Interviewer: A lone cysteine sits in the binding site of this target, an FHA domain-containing protein from Guyparkeria.

The target sequence is: MGEESGADFRCGIVDVLEAAALHKRHAEVQVDGRWRRVRVIDVVTDHGEDWVVLPEDDRLAVSRIEKARPER

The starting minibinder is: QKFKSLERMLKNNKKISEEEKEYFKKNRKKFEEDLKSGDEEKRILVLKFIARALARASKKEFEEVRKEFKEKFNVDFIPINGIVRVRLLNV

Here is the predicted structure of the unmutated complex.
């Protein structure tokens, strides 16, 4: 089975996102089958759910992220 | 031993996923090394993983791990509105 680049399990997805936040870089995330480039501000757990904090007080649920990879 | 309270929490807490528990188990030695390193970035990444697990902890589990990390690693975990923040105590 071939794999696309990027992490596709929660801990790996979060690890990519945390590294992106720490290094002040964008990451690429797959949501609803489509890739998005996002600036990761932080990753937090709020009421039992993991969230990616995005600019301008936006956020994205980790549970919606299918894959994550470092920005190219 | 070095993560006595943390490992007890991971063993007993049902809200923490098996993937997260296995991830810690697989990386235990690396996390220990990173926490003891002089590399603040490596320390922060490990502490962020632990903070996410602590967000699912009972009050008792939270306080036991908080105390363990304050004593052994000079770091605190600050709960704010259900979000657990990391605070480094040596800066």
């Amino acid at each position: 089975m071939g794999e696309e680049s990027g992490a596709d399990f929660r801990c790996g997805i979060v690890d990519v996102l945390e590294a992106a936040a720490l290094h002040k870089r964008h990451a690429e995330v797959q949501v609803d089958g489509r890739w998005r480039r996002v600036r990761v501000i932080d990753v937090v757990t709020d009421h039992g759910e993991d969230w990616v904090v995005l600019p301008e007080d936006d956020r994205l649920a980790v549970s919606r992220i299918e894959k994550a990879r470092p920005e190219r | 031993q070095k993560f006595k309270s943390l490992e007890r929490m991971l063993k007993n807490n049902k809200k923490i996923s098996e993937e997260e528990k296995e991830y810690f188990k697989k990386n235990r030695k690396k996390f220990e090394e990173d926490l003891k390193s002089g590399d603040e970035e490596k320390r922060i990444l490990v502490l962020k993983f632990i903070a996410r697990a602590l967000a699912r902890a009972s009050k008792k589990e939270f306080e036991e791990v908080r105390k363990e990390f304050k004593e052994k690693f000079n770091v605190d975990f600050i709960p704010i509105n259900g979000i657990v923040r990391v605070r480094l105590l040596n800066v």

What kind of evidence do we have?

Designer: Structures and outcomes alike are computed predictions of binding, with nothing measured. Each mutant is compared with the baseline, the best design so far.

Interviewer: The binder's I83 rests against target V44. What does I83S do?

Designer: It scores about level with the baseline and isn't kept. Serine only grazes target V44 and T45, so that hydrophobic contact seems to contribute little.

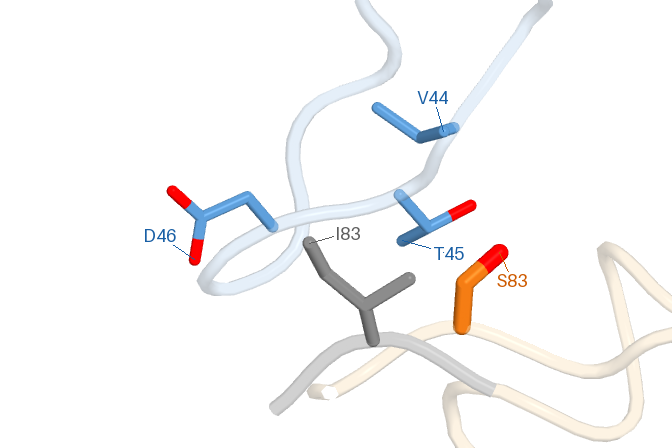
I83S near target V44, T45 and D46, with the old side chain gray, the new one orange and target residues blue. Throughout, dashed lines are the polar contacts of just the one model drawn; the text counts only contacts that most of the models share.

Interviewer: Binder Y23 lies against target F9 and the cysteine, C11, and hydrogen-bonds to D15. What about Y23I?

Designer: It is predicted to bind worse, with no reliable placement on the target. Isoleucine lacks both the ring and the hydroxyl, which probably suit this partly nonpolar, partly acidic patch.

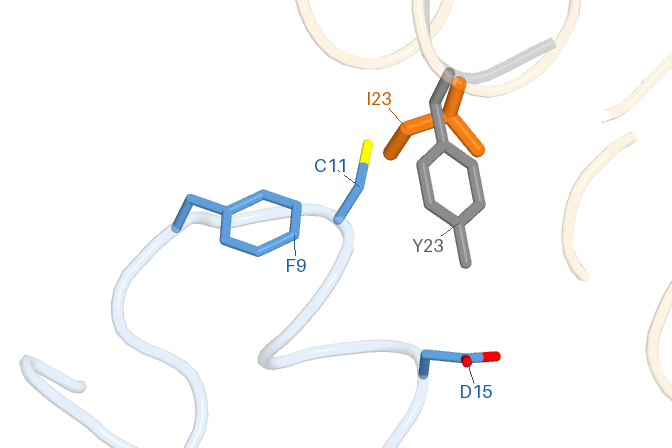
Y23I overlaid on the baseline pose, with target F9, C11 and D15.

Interviewer: And E41W, where the binder's glutamate touches target L22?

Designer: That scores below the baseline, and the bound arrangement is uncertain. Tryptophan may be too bulky here, even beside a leucine.

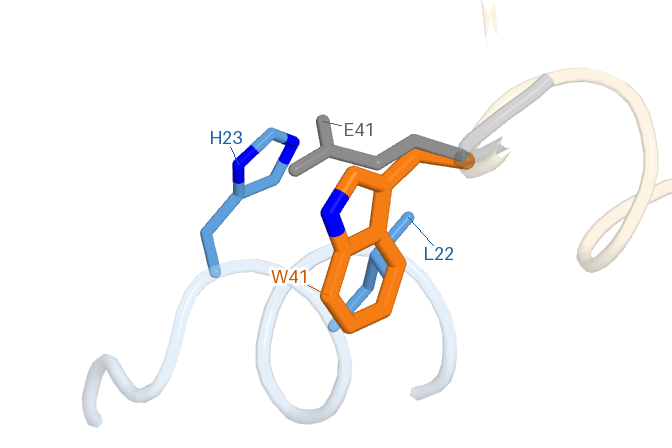
E41W overlaid on the baseline pose, with target L22 and H23.

Interviewer: N12E comes with A55G. Binder N12 has no lasting target contact, while A55 meets target T45. What happens?

Designer: The modelled interaction gets stronger, and both edits enter the baseline. G55 just brushes target T45 and G48. Removing the methyl may let the binder's third helix settle better, though this mutant cannot separate the edits.

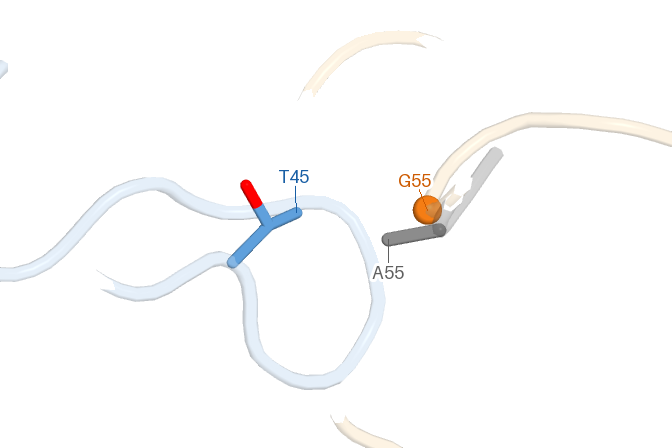
A55G beside target T45.

Interviewer: Binder E20 touches target C11 and sits near the like-charged D50. How does E20L fare?

Designer: It scores far below the baseline, without a dependable pose. Any relief from repulsion is apparently outweighed, perhaps because this spot needs a polar side chain.

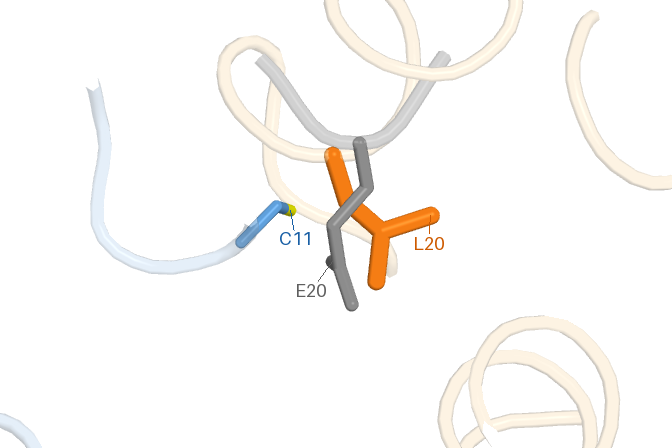
E20L beside target C11.

Interviewer: What about K48N with I83M? Binder K48 forms salt bridges with target E18 and D42 and hydrogen-bonds to the V43 backbone. Binder I83 touches target V44 and D46.

Designer: Predicted binding is much worse, and no clear complex emerges. I suspect the short, neutral asparagine, since position 83 tolerates serine, but methionine could contribute.

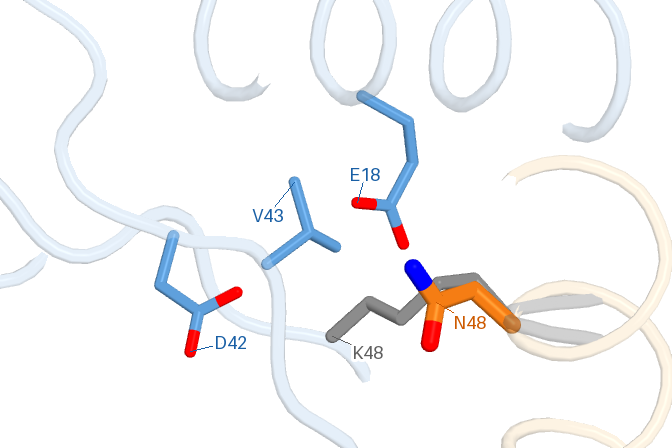
K48N overlaid on the baseline pose, with target E18, D42 and V43.

Interviewer: And N27V with R52Y? Binder N27 makes no consistent contact, while R52 lies on target V14 and forms a salt bridge with E18.

Designer: The modelled interaction gets far weaker, leaving the pose unresolved. Tyrosine cannot replace the positive charge, a likely cause, although N27V isn't tested separately.

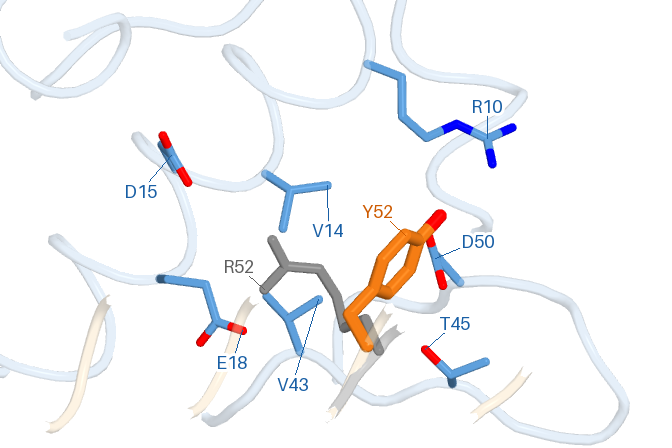
R52Y overlaid on the baseline pose, with target residues including V14, D15 and E18.

Interviewer: What does R52E alone do at that same contact with target V14 and E18?

Designer: It scores far below the baseline and finds no convincing placement. A carboxylate facing target E18 would presumably turn attraction into repulsion.

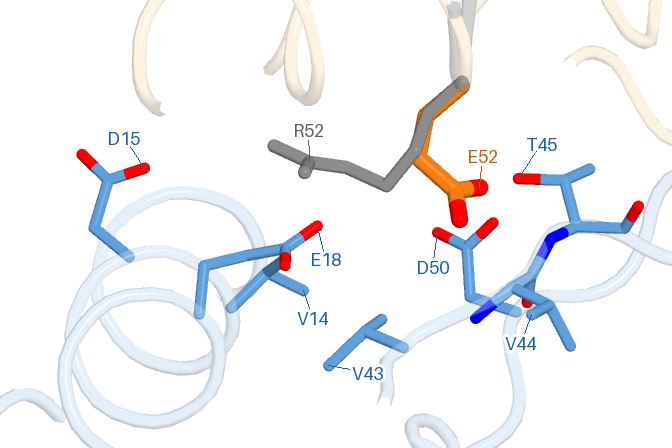
R52E overlaid on the baseline pose, with target residues including V14, E18 and D50.

Interviewer: Take E41T with K48H. In this baseline, E41 touches target L22 and hydrogen-bonds to H23, while K48 engages target E18, D42 and V43.

Designer: This mutant is predicted to bind much worse, and its geometry is unreliable. Histidine is shorter than lysine and mostly neutral, so it probably cannot bridge those acids. The threonine's share is unknown.

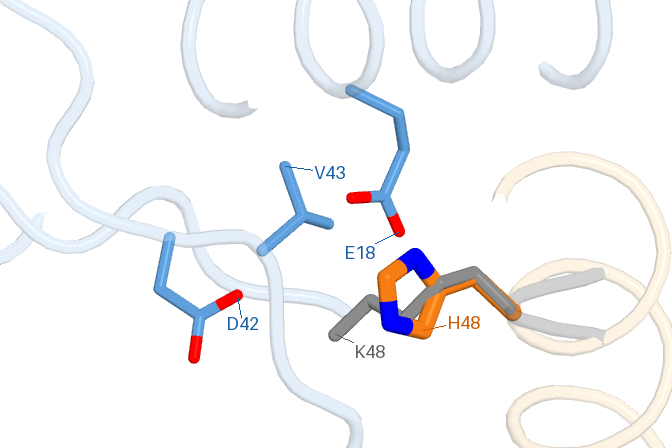
K48H overlaid on the baseline pose, with target E18, D42 and V43.

Interviewer: How about G55A with F69Y? Binder G55 skims target T45 and G48, and F69 has no stable target contact.

Designer: The modelled interaction gets weaker. A55 presses on target T45, binder S17 hydrogen-bonds to target R10, and binder E20 and R52 gain salt bridges to target R10 and D15, respectively. E20 also loses its close approach to target D50. These favorable-looking changes don't explain the result.

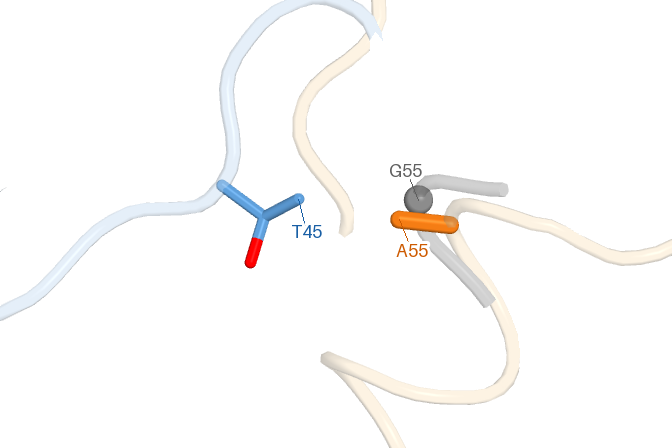
G55A beside target T45.

Interviewer: What does E20I do, replacing the glutamate near target C11 and D50?

Designer: It scores far below the baseline, with no trustworthy pose. Like leucine, isoleucine is nonpolar, which supports the idea that charge or polarity matters here.

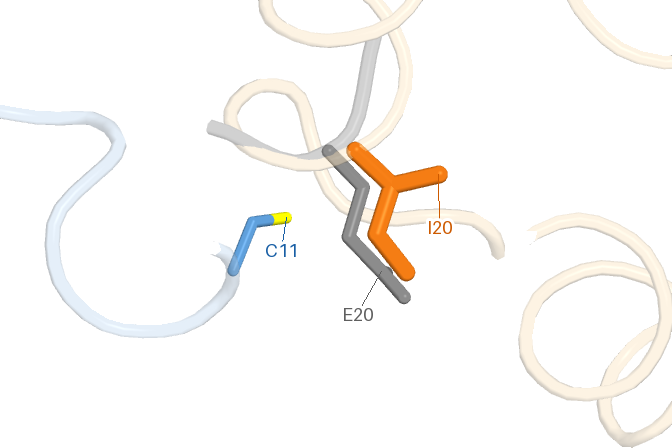
E20I beside target C11.

Interviewer: Binder E19 nestles against target F9, R10 and C11, hydrogen-bonding to the backbone of R10 and C11. What about E19R?

Designer: Predicted binding falls steeply, and the binder has no settled position. A carboxylate can accept hydrogen bonds from exposed backbone NH groups where a helix begins. Arginine is a donor and probably cannot fill that role.

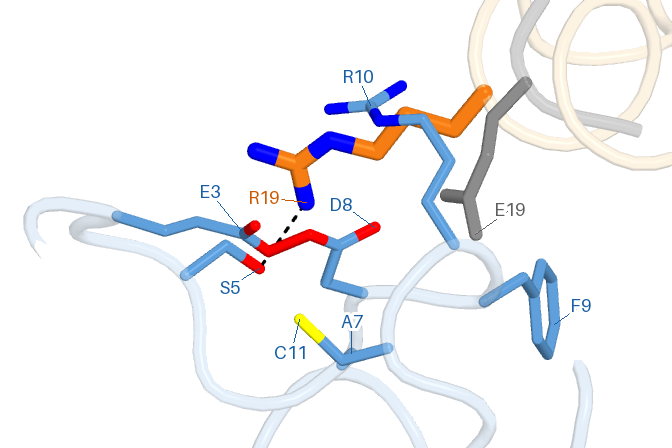
E19R with target residues including F9, R10 and C11.

Interviewer: And E41Q with R52D? The old glutamate meets target L22 and H23, and the arginine meets target V14 and E18.

Designer: The pair scores far below the baseline, and its contacts can't be read reliably. An acid facing target E18 is the likely problem, as with R52E, though E41Q isn't isolated.

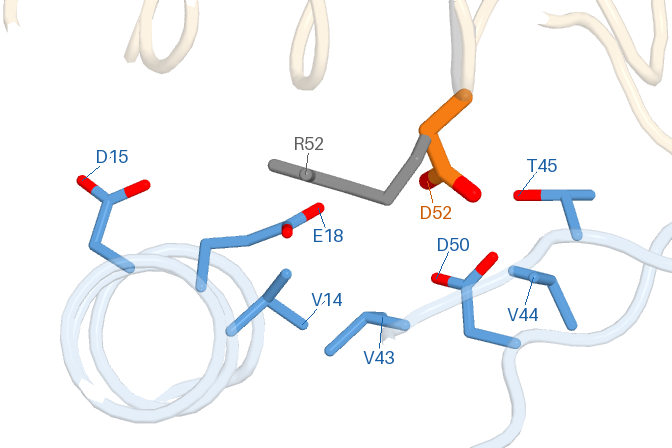
R52D overlaid on the baseline pose, with target residues including V14, D15 and E18.

Interviewer: What about E41D, at that same contact with target L22 and H23?

Designer: It is predicted to bind better and becomes the baseline. Aspartate keeps the L22 contact and the H23 hydrogen bond, while binder F31 gains a contact with target M1. The shorter acid may hold the same partners with less flexibility to lose.

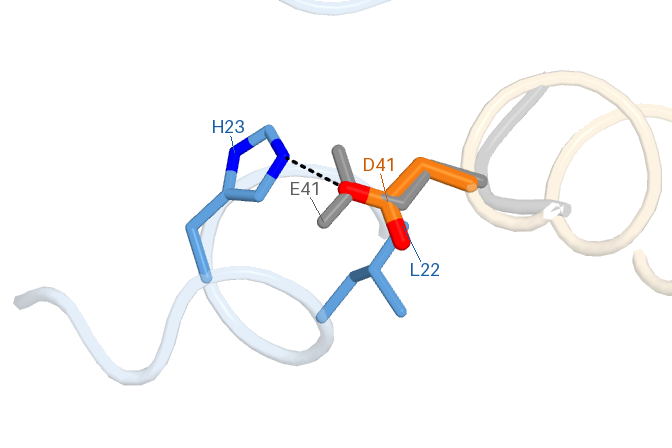
E41D beside target L22 and H23.

Interviewer: Binder R52 still lies on target V14 and pairs with E18. How does R52K fare?

Designer: The modelled interaction gets much weaker, with no well-defined complex. Positive charge alone seems insufficient. Arginine's reach and broad hydrogen-bonding group probably matter too.

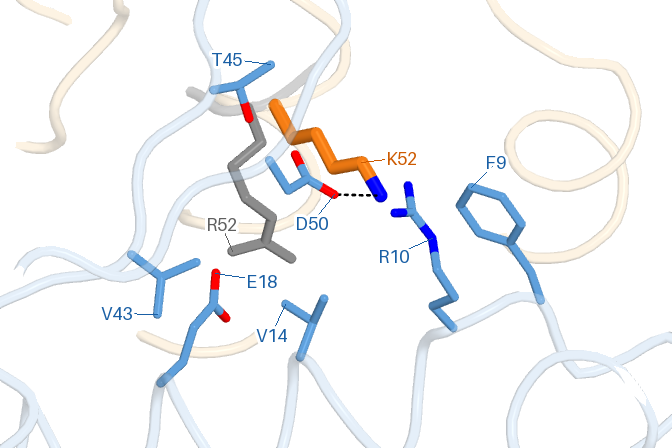
R52K with target residues including V14 and E18.

Interviewer: What about G55A by itself, where glycine lightly touches target T45 and G48?

Designer: It scores far below the baseline, and its placement is uncertain. This isolates the preference for glycine, suggesting that even a methyl crowds target T45 in this design.

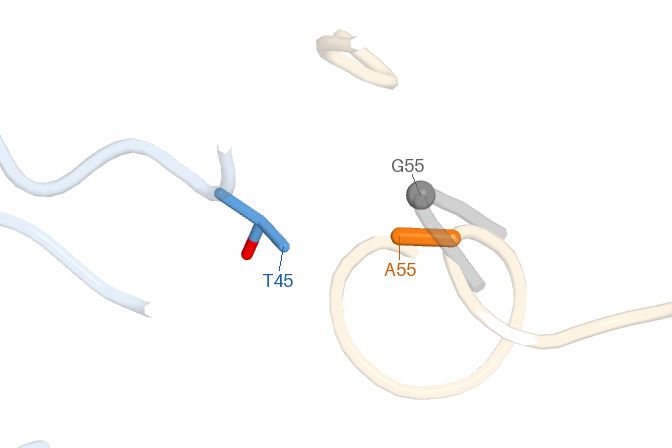
G55A next to target T45.

Interviewer: Binder P79, in the first strand, has no persistent target contact. What does P79I do?

Designer: It scores above the baseline and is kept. I79 has no persistent contact either, and binder F31 loses its touch on target M1. The contacts don't explain the gain. Isoleucine may simply suit a strand better than proline.

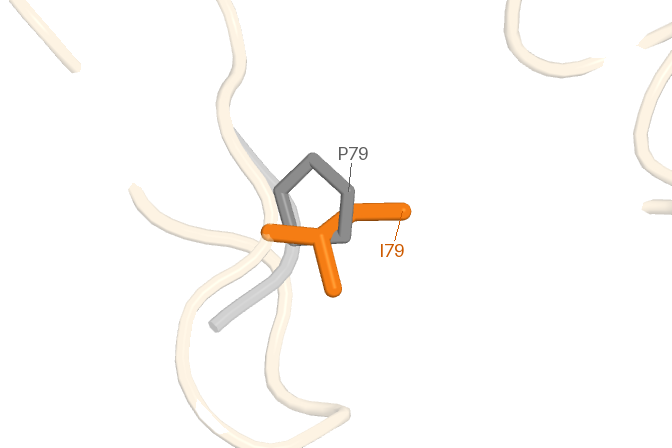
P79I, with no target residue close enough to be drawn.

Interviewer: Which design comes out best overall?

Designer: The one carrying N12E, E41D, A55G and P79I. It scores far above the start, with a confidently predicted interface.

Its sequence is: QKFKSLERMLKENKKISEEEKEYFKKNRKKFEEDLKSGDEDKRILVLKFIARALGRASKKEFEEVRKEFKEKFNVDFIIINGIVRVRLLNV

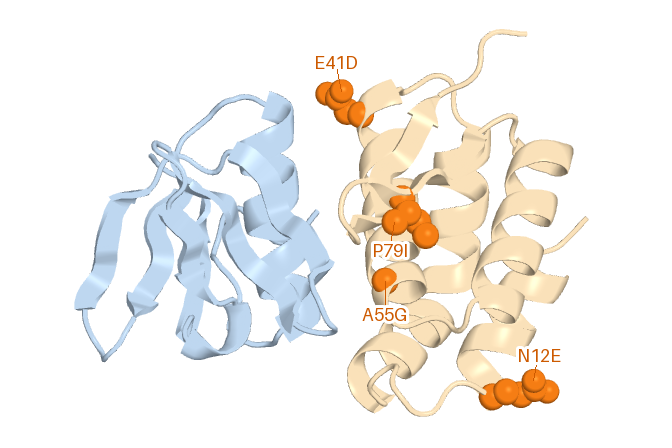
The final complex, with the target pale blue, the binder pale orange and side chains that differ from the start as orange spheres.

Interviewer: So what does this target want from a binder?

Designer: On the binder's second helix, the predictions favor glutamate at 19 for the backbone of target R10 and C11, glutamate at 20, and tyrosine at 23 for target F9, C11 and D15. On the third helix, they favor a short acid at 41 beside target L22 and H23, lysine at 48 between target E18 and D42, arginine at 52 against target V14 and E18, and glycine at 55.

Binder I44 and L45 cover target L22, and binder R56 and R85 pair with target D50 and D42, though no edit tests them. Away from the interface, isoleucine is favored over proline at binder position 79.

The predictions argue against reversing the binder's charge at 19 or 52, or even putting lysine at 52. They also disfavor aliphatic residues at 20 or 23, tryptophan at 41, alanine at 55 and, less certainly, losing the lysine at 48.